# Designing a minibinder against a DUF3016 domain

A tryptophan, the largest of the amino acids, sits in a helix at one side of this binding site, near a strand bearing isoleucine, arginine, tyrosine and glutamate. The target is a DUF3016 domain-containing protein from a Verrucomicrobiota bacterium, and the binder has 67 residues. All structures and outcomes here come from a structural model, so they are plausible but untested predictions.

Target sequence: MKTLSLWRNLLVPLASTIAISAFAGSASSGRVSSNTTAGPNVRIEFTNPKYFTDIRIHDFDEWKSAKIFGNEMMGALIPVVAKNAPGCTLTLQFTDIDLGGRYEPWKPQHSQIRYEHDYLPIRMTFNYTLTDSRGRVISQGTKSLLNALYLGWSSQGYYWENWDYLYYEKETLLKWAQQNVRA

Starting binder: MITVTVIARDRNGRKITKTYEVDPSDDVDAFIDDVLSSLLREGFHAAKVTYRDESGKKHILRVRFYN

Co-folded model of the target and the binder:
Amino acid sequence: MKTLSLWRNLLVPLASTIAISAFAGSASSGRVSSNTTAGPNVRIEFTNPKYFTDIRIHDFDEWKSAKIFGNEMMGALIPVVAKNAPGCTLTLQFTDIDLGGRYEPWKPQHSQIRYEHDYLPIRMTFNYTLTDSRGRVISQGTKSLLNALYLGWSSQGYYWENWDYLYYEKETLLKWAQQNVRA
Amino acid sequence: MITVTVIARDRNGRKITKTYEVDPSDDVDAFIDDVLSSLLREGFHAAKVTYRDESGKKHILRVRFYN
Repeated sequence: MKTLSLWRNLLVPLASTIAISAFAGSASSGRVSSNTTAGPNVRIEFTNPKYFTDIRIHDFDEWKSAKIFGNEMMGALIPVVAKNAPGCTLTLQFTDIDLGGRYEPWKPQHSQIRYEHDYLPIRMTFNYTLTDSRGRVISQGTKSLLNALYLGWSSQGYYWENWDYLYYEKETLLKWAQQNVRA
Repeated sequence: MITVTVIARDRNGRKITKTYEVDPSDDVDAFIDDVLSSLLREGFHAAKVTYRDESGKKHILRVRFYN
């Protein structure tokens, strides 16, 4: 699994990205509980998390959970967009999210525990737009991603040394982005 | 009589493996719930629970914690 080398460390070695984030103005968190999380070349929007199939993280409400999700997906997407579509901005507008697994509400003491089963796949549905530095639309569309196989990954190696609660959701989104975001 | 194996990973990347013997007349699900609750409170990030019931059916339960 570490062979995907999602480059969690890429965000750290990109000191210029940190400086660019300071220049780009912090767009990612300026919209508290808003429909938008934005970075230097990635913008993530949510239509209405309350209607999403399953976006809840821990005990947070849906909007706070969507913000956590959006920040994590934005961080993972930034290096992919920079590599595959330099000078472009990718905008994802999520219309539904179904995190892998679920809470089991008949177990109130475990409302904070997400149970994962083969029959509870990861699903993500979004509109995407890739724009160039002039704001022209290079590509756009709608995608519905499904990952029913993430529990078949025998390696938990990433969890060995690095915790990442949304690892499989990130990998699902990154596989699409690596193959489909190009300028 | 029922051997319950629990593998969990903490926030420092340490993996623990523990094995429990549970009387099949006891509520195995309630026992597992207690173990998972303890792992959550201790700051673990993920756990896998495996056991075979008396019919020989293998049960695998995976969880993640936001810790």

Each round makes several replacements in the parent, the best design so far, and compares the variant with it. Replacements are always in the binder, and the target's residues are marked as such.

## The binder's helix and fourth strand

Round 1. What do S37T, L40P, R64E and F65D do? In the helix, S37 grazes target Q109 and L40 rests on target Q112 and I113. In strand 4, F65 also meets target I113, while R64 pairs its backbone with target R114 and forms salt bridges with target E116 and E169.

Prediction: A large loss, with no reliable placement of the binder. Proline may disrupt the helix, and the new acids would face a hydrophobic isoleucine and two glutamates.

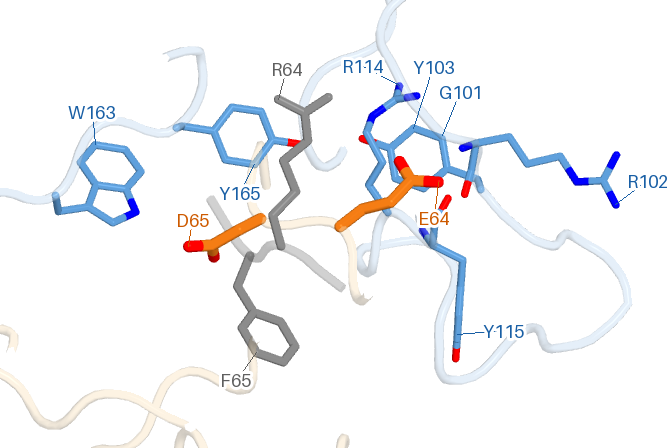
R64E and F65D near target R114, Y115 and Y165, with the variant overlaid on the earlier pose, old side chains gray, new ones orange and target residues blue. Only one of the repeated predictions is pictured each time, with dashes for its possible hydrogen bonds; some don't hold up in repeat predictions, and the text doesn't count them.

Round 2. How do D34G, R62N and Y66V fare? D34 has no lasting contact. R62 pairs its backbone with target E116 and touches target L151, and Y66, in the terminal loop, lies against target I57, H58, F60 and Y165.

Prediction: The variant ranks far lower. N62 keeps the backbone pairing, but V66 reaches only target Q112 and Y165. Valine probably covers too little surface, and G34 may loosen the helix.

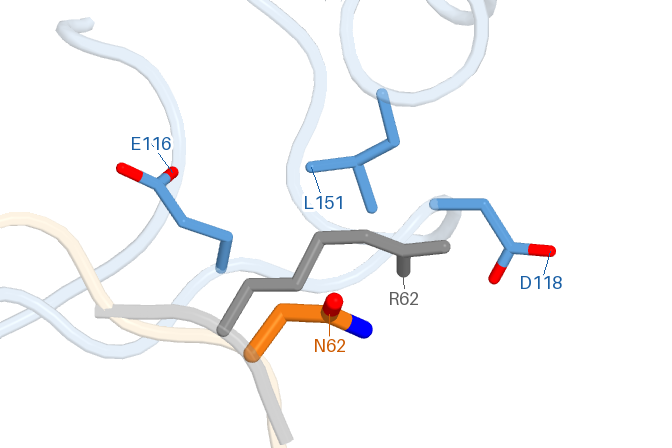
R62N beside target E116, D118 and L151.

Round 3. What follows from L36K, L40M, Y66H and N67Y? L36 sits on target Y115, L40 on target Q112 and I113, and Y66 in the patch around target H58. N67 is free of the target.

Prediction: The set is predicted to be very damaging, and the model cannot dock it with confidence. A charge at 36 and a smaller, more polar ring at 66 could both spoil hydrophobic packing.

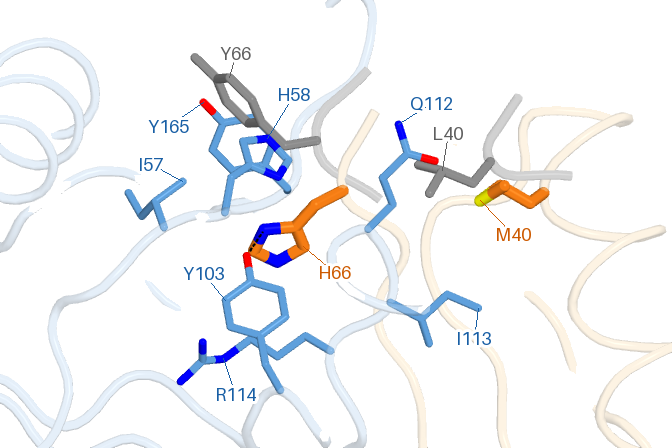
Y66H and L40M with target I57, H58, I113 and Y165.

## Around target Y115

Round 4. What happens with H45Y, L61E and N67R? H45, in strand 3, brushes target W163, and L61, in strand 4, leans on target Y115. N67 has no steady partner.

Prediction: These are predicted to be tolerated, with no real change, and the parent stays. Y45 settles against target W163, E61 still meets target Y115, and R67 remains free. Position 61 may be exposed enough to accept a charge.

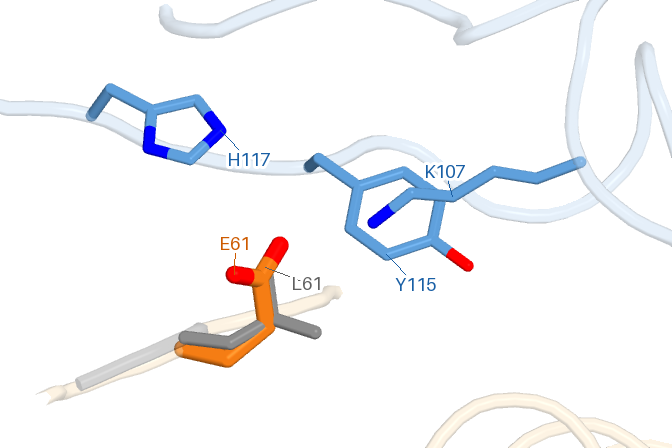
L61E near target K107, Y115 and H117.

Round 5. And G13P, L36S, L61F and N67E? L36 and L61 both contact target Y115, whereas G13 and N67 stay clear of the target.

Prediction: This variant scores far below the parent. S36 only skims target I113 and Y115, F61 moves to target H117, and the other two remain unengaged. Weaker cover of the tyrosine may matter, as may proline in strand 2.

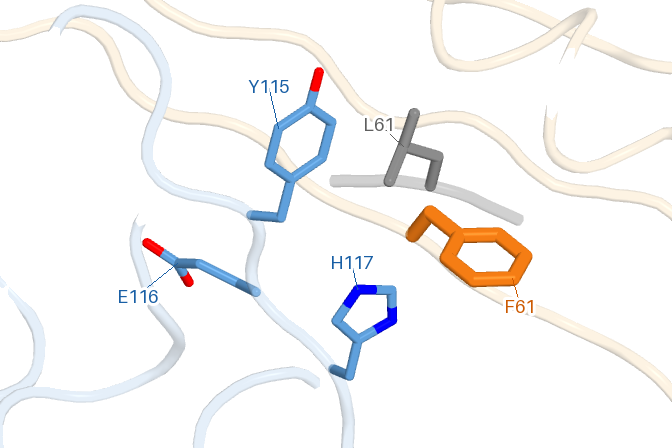
L61F beside target Y115, E116 and H117.

Round 6. What comes of L36A and R64I? L36 touches target Y115. Besides its salt bridges, R64 hydrogen-bonds to the backbone of target G100 and Y165, and lies near the like charge of target R114.

Prediction: A predicted gain, and both replacements enter the parent. The pose shifts, with A36 still on target Y115. I64 loses the salt bridges but keeps the backbone pairing and the packing on target R114, E116 and Y165. Binder D33 leaves target K107 to hydrogen-bond with target Y115, and binder R9 gains a salt bridge to target E161. Isoleucine suits a strand and removes a repulsion, which may help, though the two effects cannot be separated.

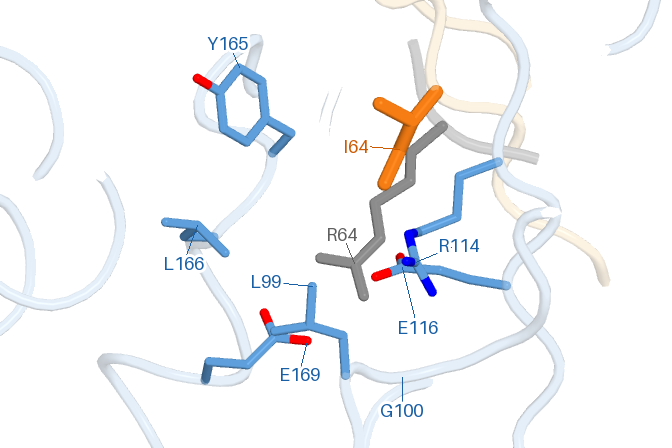
R64I among target R114, E116, Y165 and E169.

## Target W160 and the neighbouring strand

Round 7. Where do I7E, A8V and L61K lead? In strand 1, I7 lies on target W160 and A8 just reaches it. L61 now rests on target H117.

Prediction: The trio is predicted to be very harmful. E7 and V8 leave the tryptophan and merely graze target N162, while K61 stays on target H117. Binder R9 loses its salt bridge and A36 leaves target Y115, suggesting that the fit is disturbed on both sides.

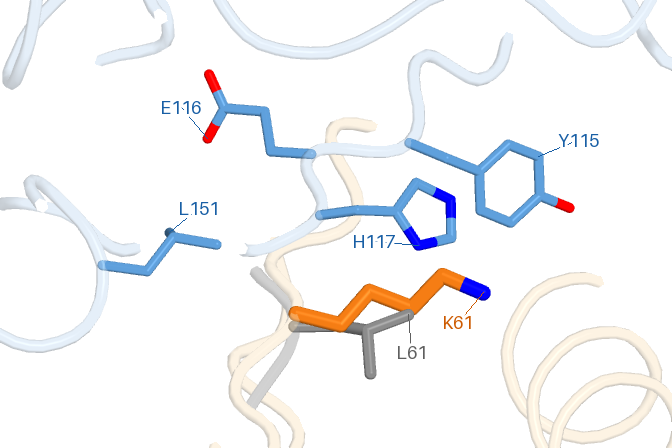
L61K near target Y115, H117 and L151.

Round 8. What is the effect of K15Y, A36F, S37A and K48G? K15, in strand 2, forms a salt bridge with target E161, and K48, in strand 3, lies along target W160. A36 meets target Y115, and S37 brushes target Q109 and I113.

Prediction: A large predicted loss, without a dependable pose. Phenylalanine may crowd position 36, and glycine at 48 removes a side chain from the tryptophan while probably weakening the sheet.

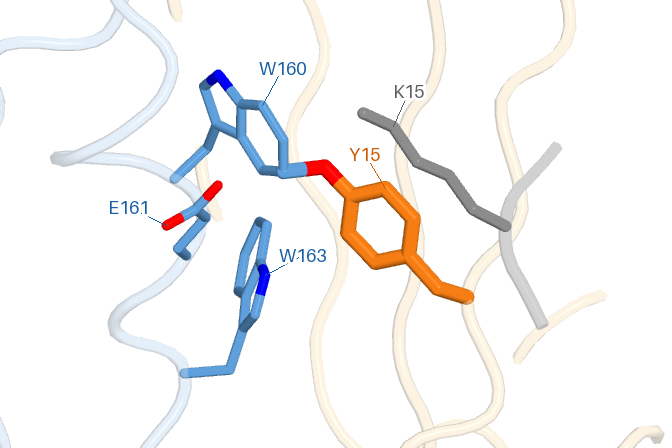
K15Y with target W160, E161 and W163.

Round 9. How does the binder take A8G, L40A, L61G and I64E? A8 skims target W160, L40 covers target Q112 and I113, L61 touches target H117, and I64 pairs with target R114.

Prediction: It ranks much lower and adopts a different pose. G8 and A40 lose contact, and G61 only grazes the target strand. E64 gives up the pairing, keeping target Y165 and hydrogen-bonding to the backbone of target L166. So much lost hydrophobic surface probably unseats the binder.

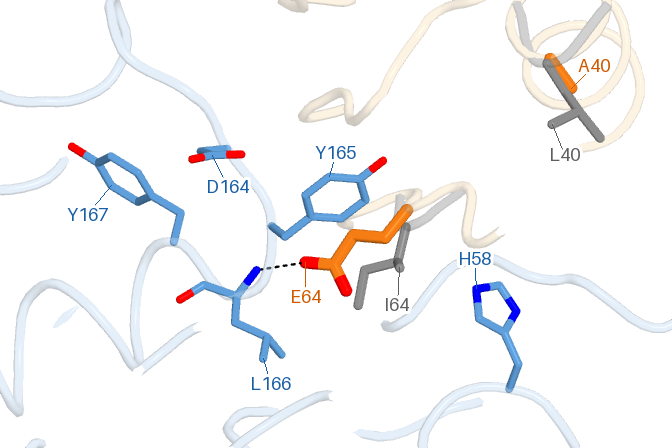
I64E and L40A, with the old binder overlaid on the new pose, shown with target H58, Y165 and L166.

Round 10. Do I7T and D34P matter? I7 contacts target W160, and D34 has no partner on the target.

Prediction: The pair is predicted to be harmless but no better, so neither is kept. Neither new residue holds a contact, which suggests that the one at position 7 is dispensable. Why the helix accepts proline is not explained by the contacts.

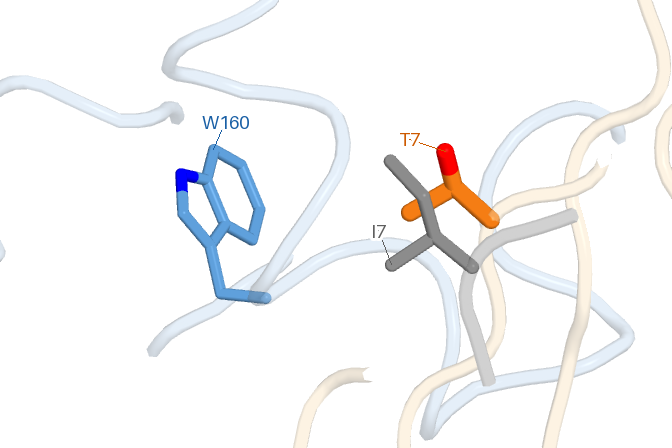
I7T beside target W160.

Round 11. What about I7Y and R9D? Both old residues touch target W160, and R9 also has its salt bridge with target E161.

Prediction: The variant scores below the parent. The pose shifts, leaving Y7 just within reach of target N162 and D9 against target Y159 and N162. Binder K48 and R62 also come off the tryptophan. Reversing a charge near target E161 may drive the move.

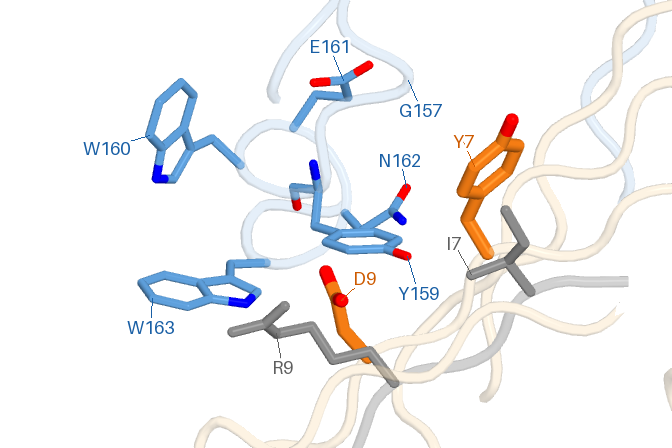
R9D and I7Y around target Y159, W160, E161 and N162.

## The two flanks of the site

Round 12. What do D33E, R41N and K48I bring? In the helix, D33 hydrogen-bonds to target Y115 and R41 makes no steady contact. K48 lies on target W160.

Prediction: The set is predicted to be advantageous, and all three are carried forward. E33 forms a salt bridge with target R102 and rests on target H110 and Y115. I48 meets target Y159 and W160, and N41 stays free. Longer reach at 33 and a hydrophobic residue at 48 may outweigh the loss of binder R9's salt bridge.

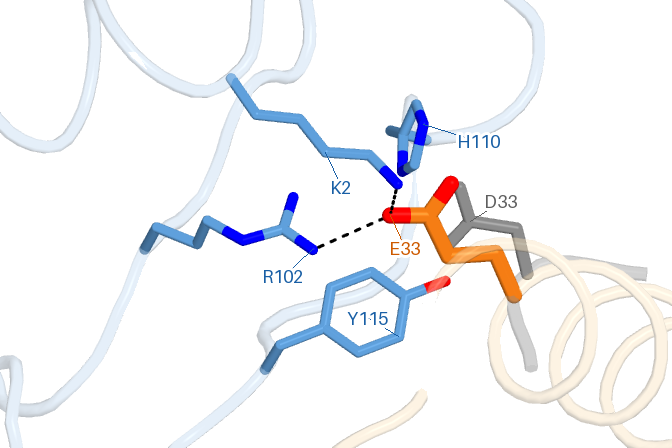
D33E with target R102, H110 and Y115.

Round 13. How do E33S and I48L compare? E33 bridges to target R102, and I48 sits against target Y159 and W160.

Prediction: They rank about level, and the parent is retained. The pose shifts, S33 touches target K107, and L48 loses contact. A new salt bridge from binder D29 to target K107 and a hydrogen bond from binder S37 to target Q109 may compensate.

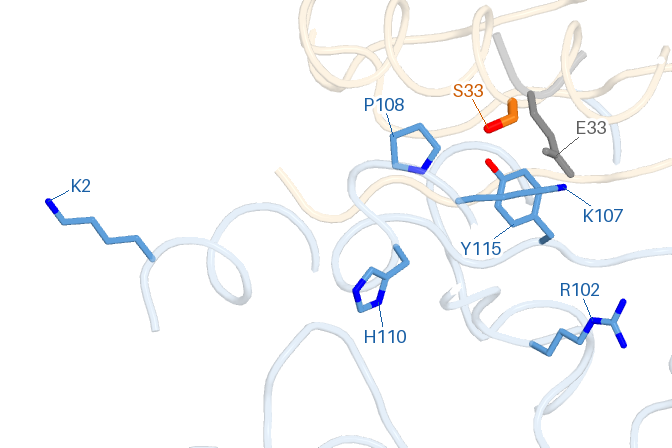
E33S near target R102, K107, H110 and Y115.

## Along the paired strands

Round 14. What results from K57G, R62Y and Y66R? K57 is clear of the target. R62 now has a salt bridge with target E116 and hydrogen bonds to the backbone of target D164 and Y165. Y66 nestles among target I57, H58, Y103, Q112, R114 and Y165.

Prediction: A heavy predicted loss, and no trustworthy pose emerges. Tyrosine cannot reproduce arginine's charged network, and R66 would bring a positive charge beside target R114. Either could be responsible.

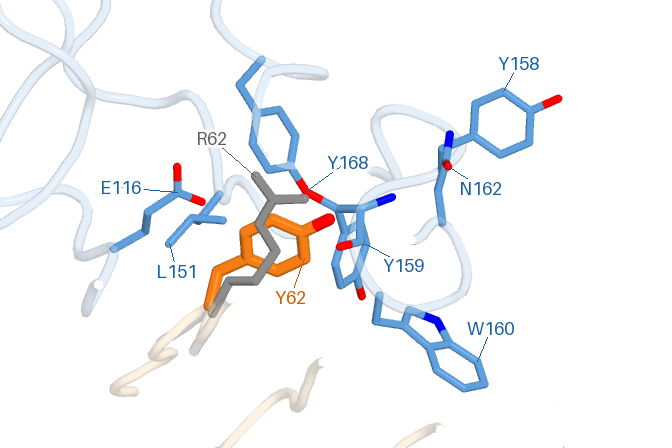
R62Y near target E116, L151 and Y168, with the variant overlaid on the earlier pose.

Round 15. What changes with I48L and F65M? I48 contacts target Y159 and W160, and F65 covers target I113.

Prediction: This pair ranks lower. L48 only brushes target Q156, Y159 and W160. M65 stays on target I113, but binder Y66 loses target R114. Leucine again makes little contact, though it was tolerated alongside S33, so the more flexible methionine may share the cost.

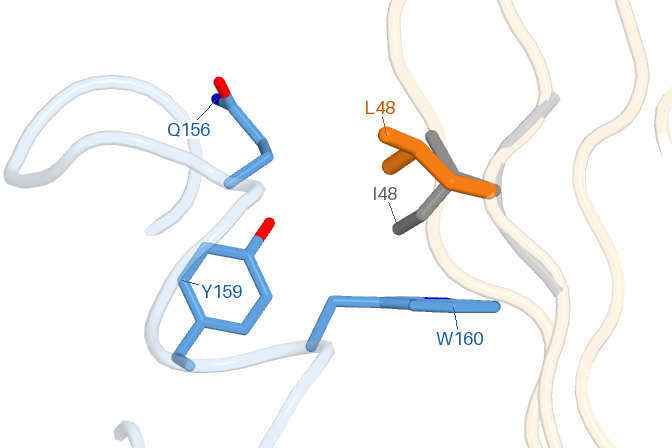
I48L with target Q156, Y159 and W160, the old binder overlaid on the new pose.

Round 16. What do K15E, E21Q, K58R and L61I do? In strand 2, K15 touches target W160 and E21 has no partner. In strand 4, K58 grazes target W153 and L61 rests on target H117.

Prediction: The set is predicted to be helpful, and all four are kept. E15 hydrogen-bonds to target W160, R58 lies against target W153, I61 spans target Y115 and H117, and Q21 remains free. Binder I64 also gains target W163. Fuller contact with these rings plausibly explains the gain, though no single replacement can be credited.

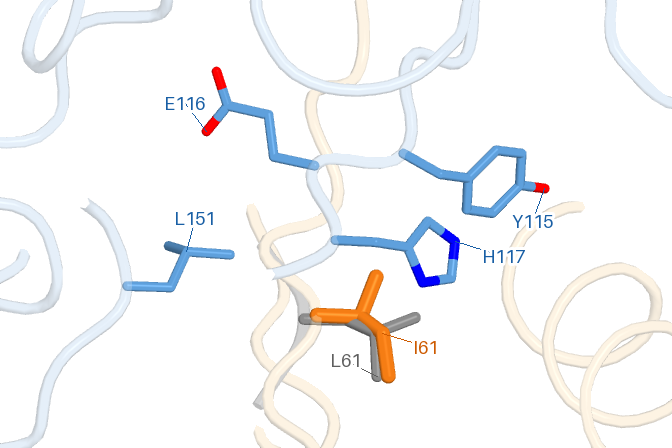
L61I beside target Y115, E116 and H117.

## The resulting complex

The best design combines rounds 6, 12 and 16. It ranks far above the start, and its interface is predicted with confidence.

Its sequence: MITVTVIARDRNGREITKTYQVDPSDDVDAFIEDVASSLLNEGFHAAIVTYRDESGKRHIIRVIFYN

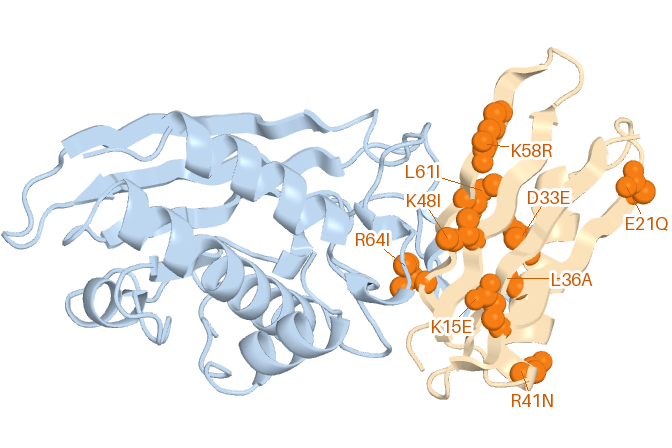
The whole final complex, with the target pale blue, the binder pale orange and side chains that differ from the start as orange spheres.

## What this target wants from a binder

The predictions favor a binder strand that pairs with target R114 and E116 through positions 64 and 62. They favor isoleucine at 64, arginine at 62 to meet target E116, and tyrosine at 66 for the patch around target I57, H58 and Y165.

Target I113 and Y115 are best covered, in these models, by hydrophobic side chains: small A36, larger L40 and F65, and V63 and I61, although 61 can accept glutamate. E33 reaches target R102, but serine is tolerated there in a shifted pose.

Around target W160, the favored arrangement has hydrophobic I48, R9 alongside and E15 as a hydrogen-bond partner, with R58 on target W153. Position 7 can give up its contact by becoming threonine.

The predictions argue against acids at 9, 64 or 65, lysine, serine or phenylalanine at 36, glycine in the strands, and replacing L40, R62 or Y66. Each of these was tried only alongside other replacements, so they are cautions, not isolated effects.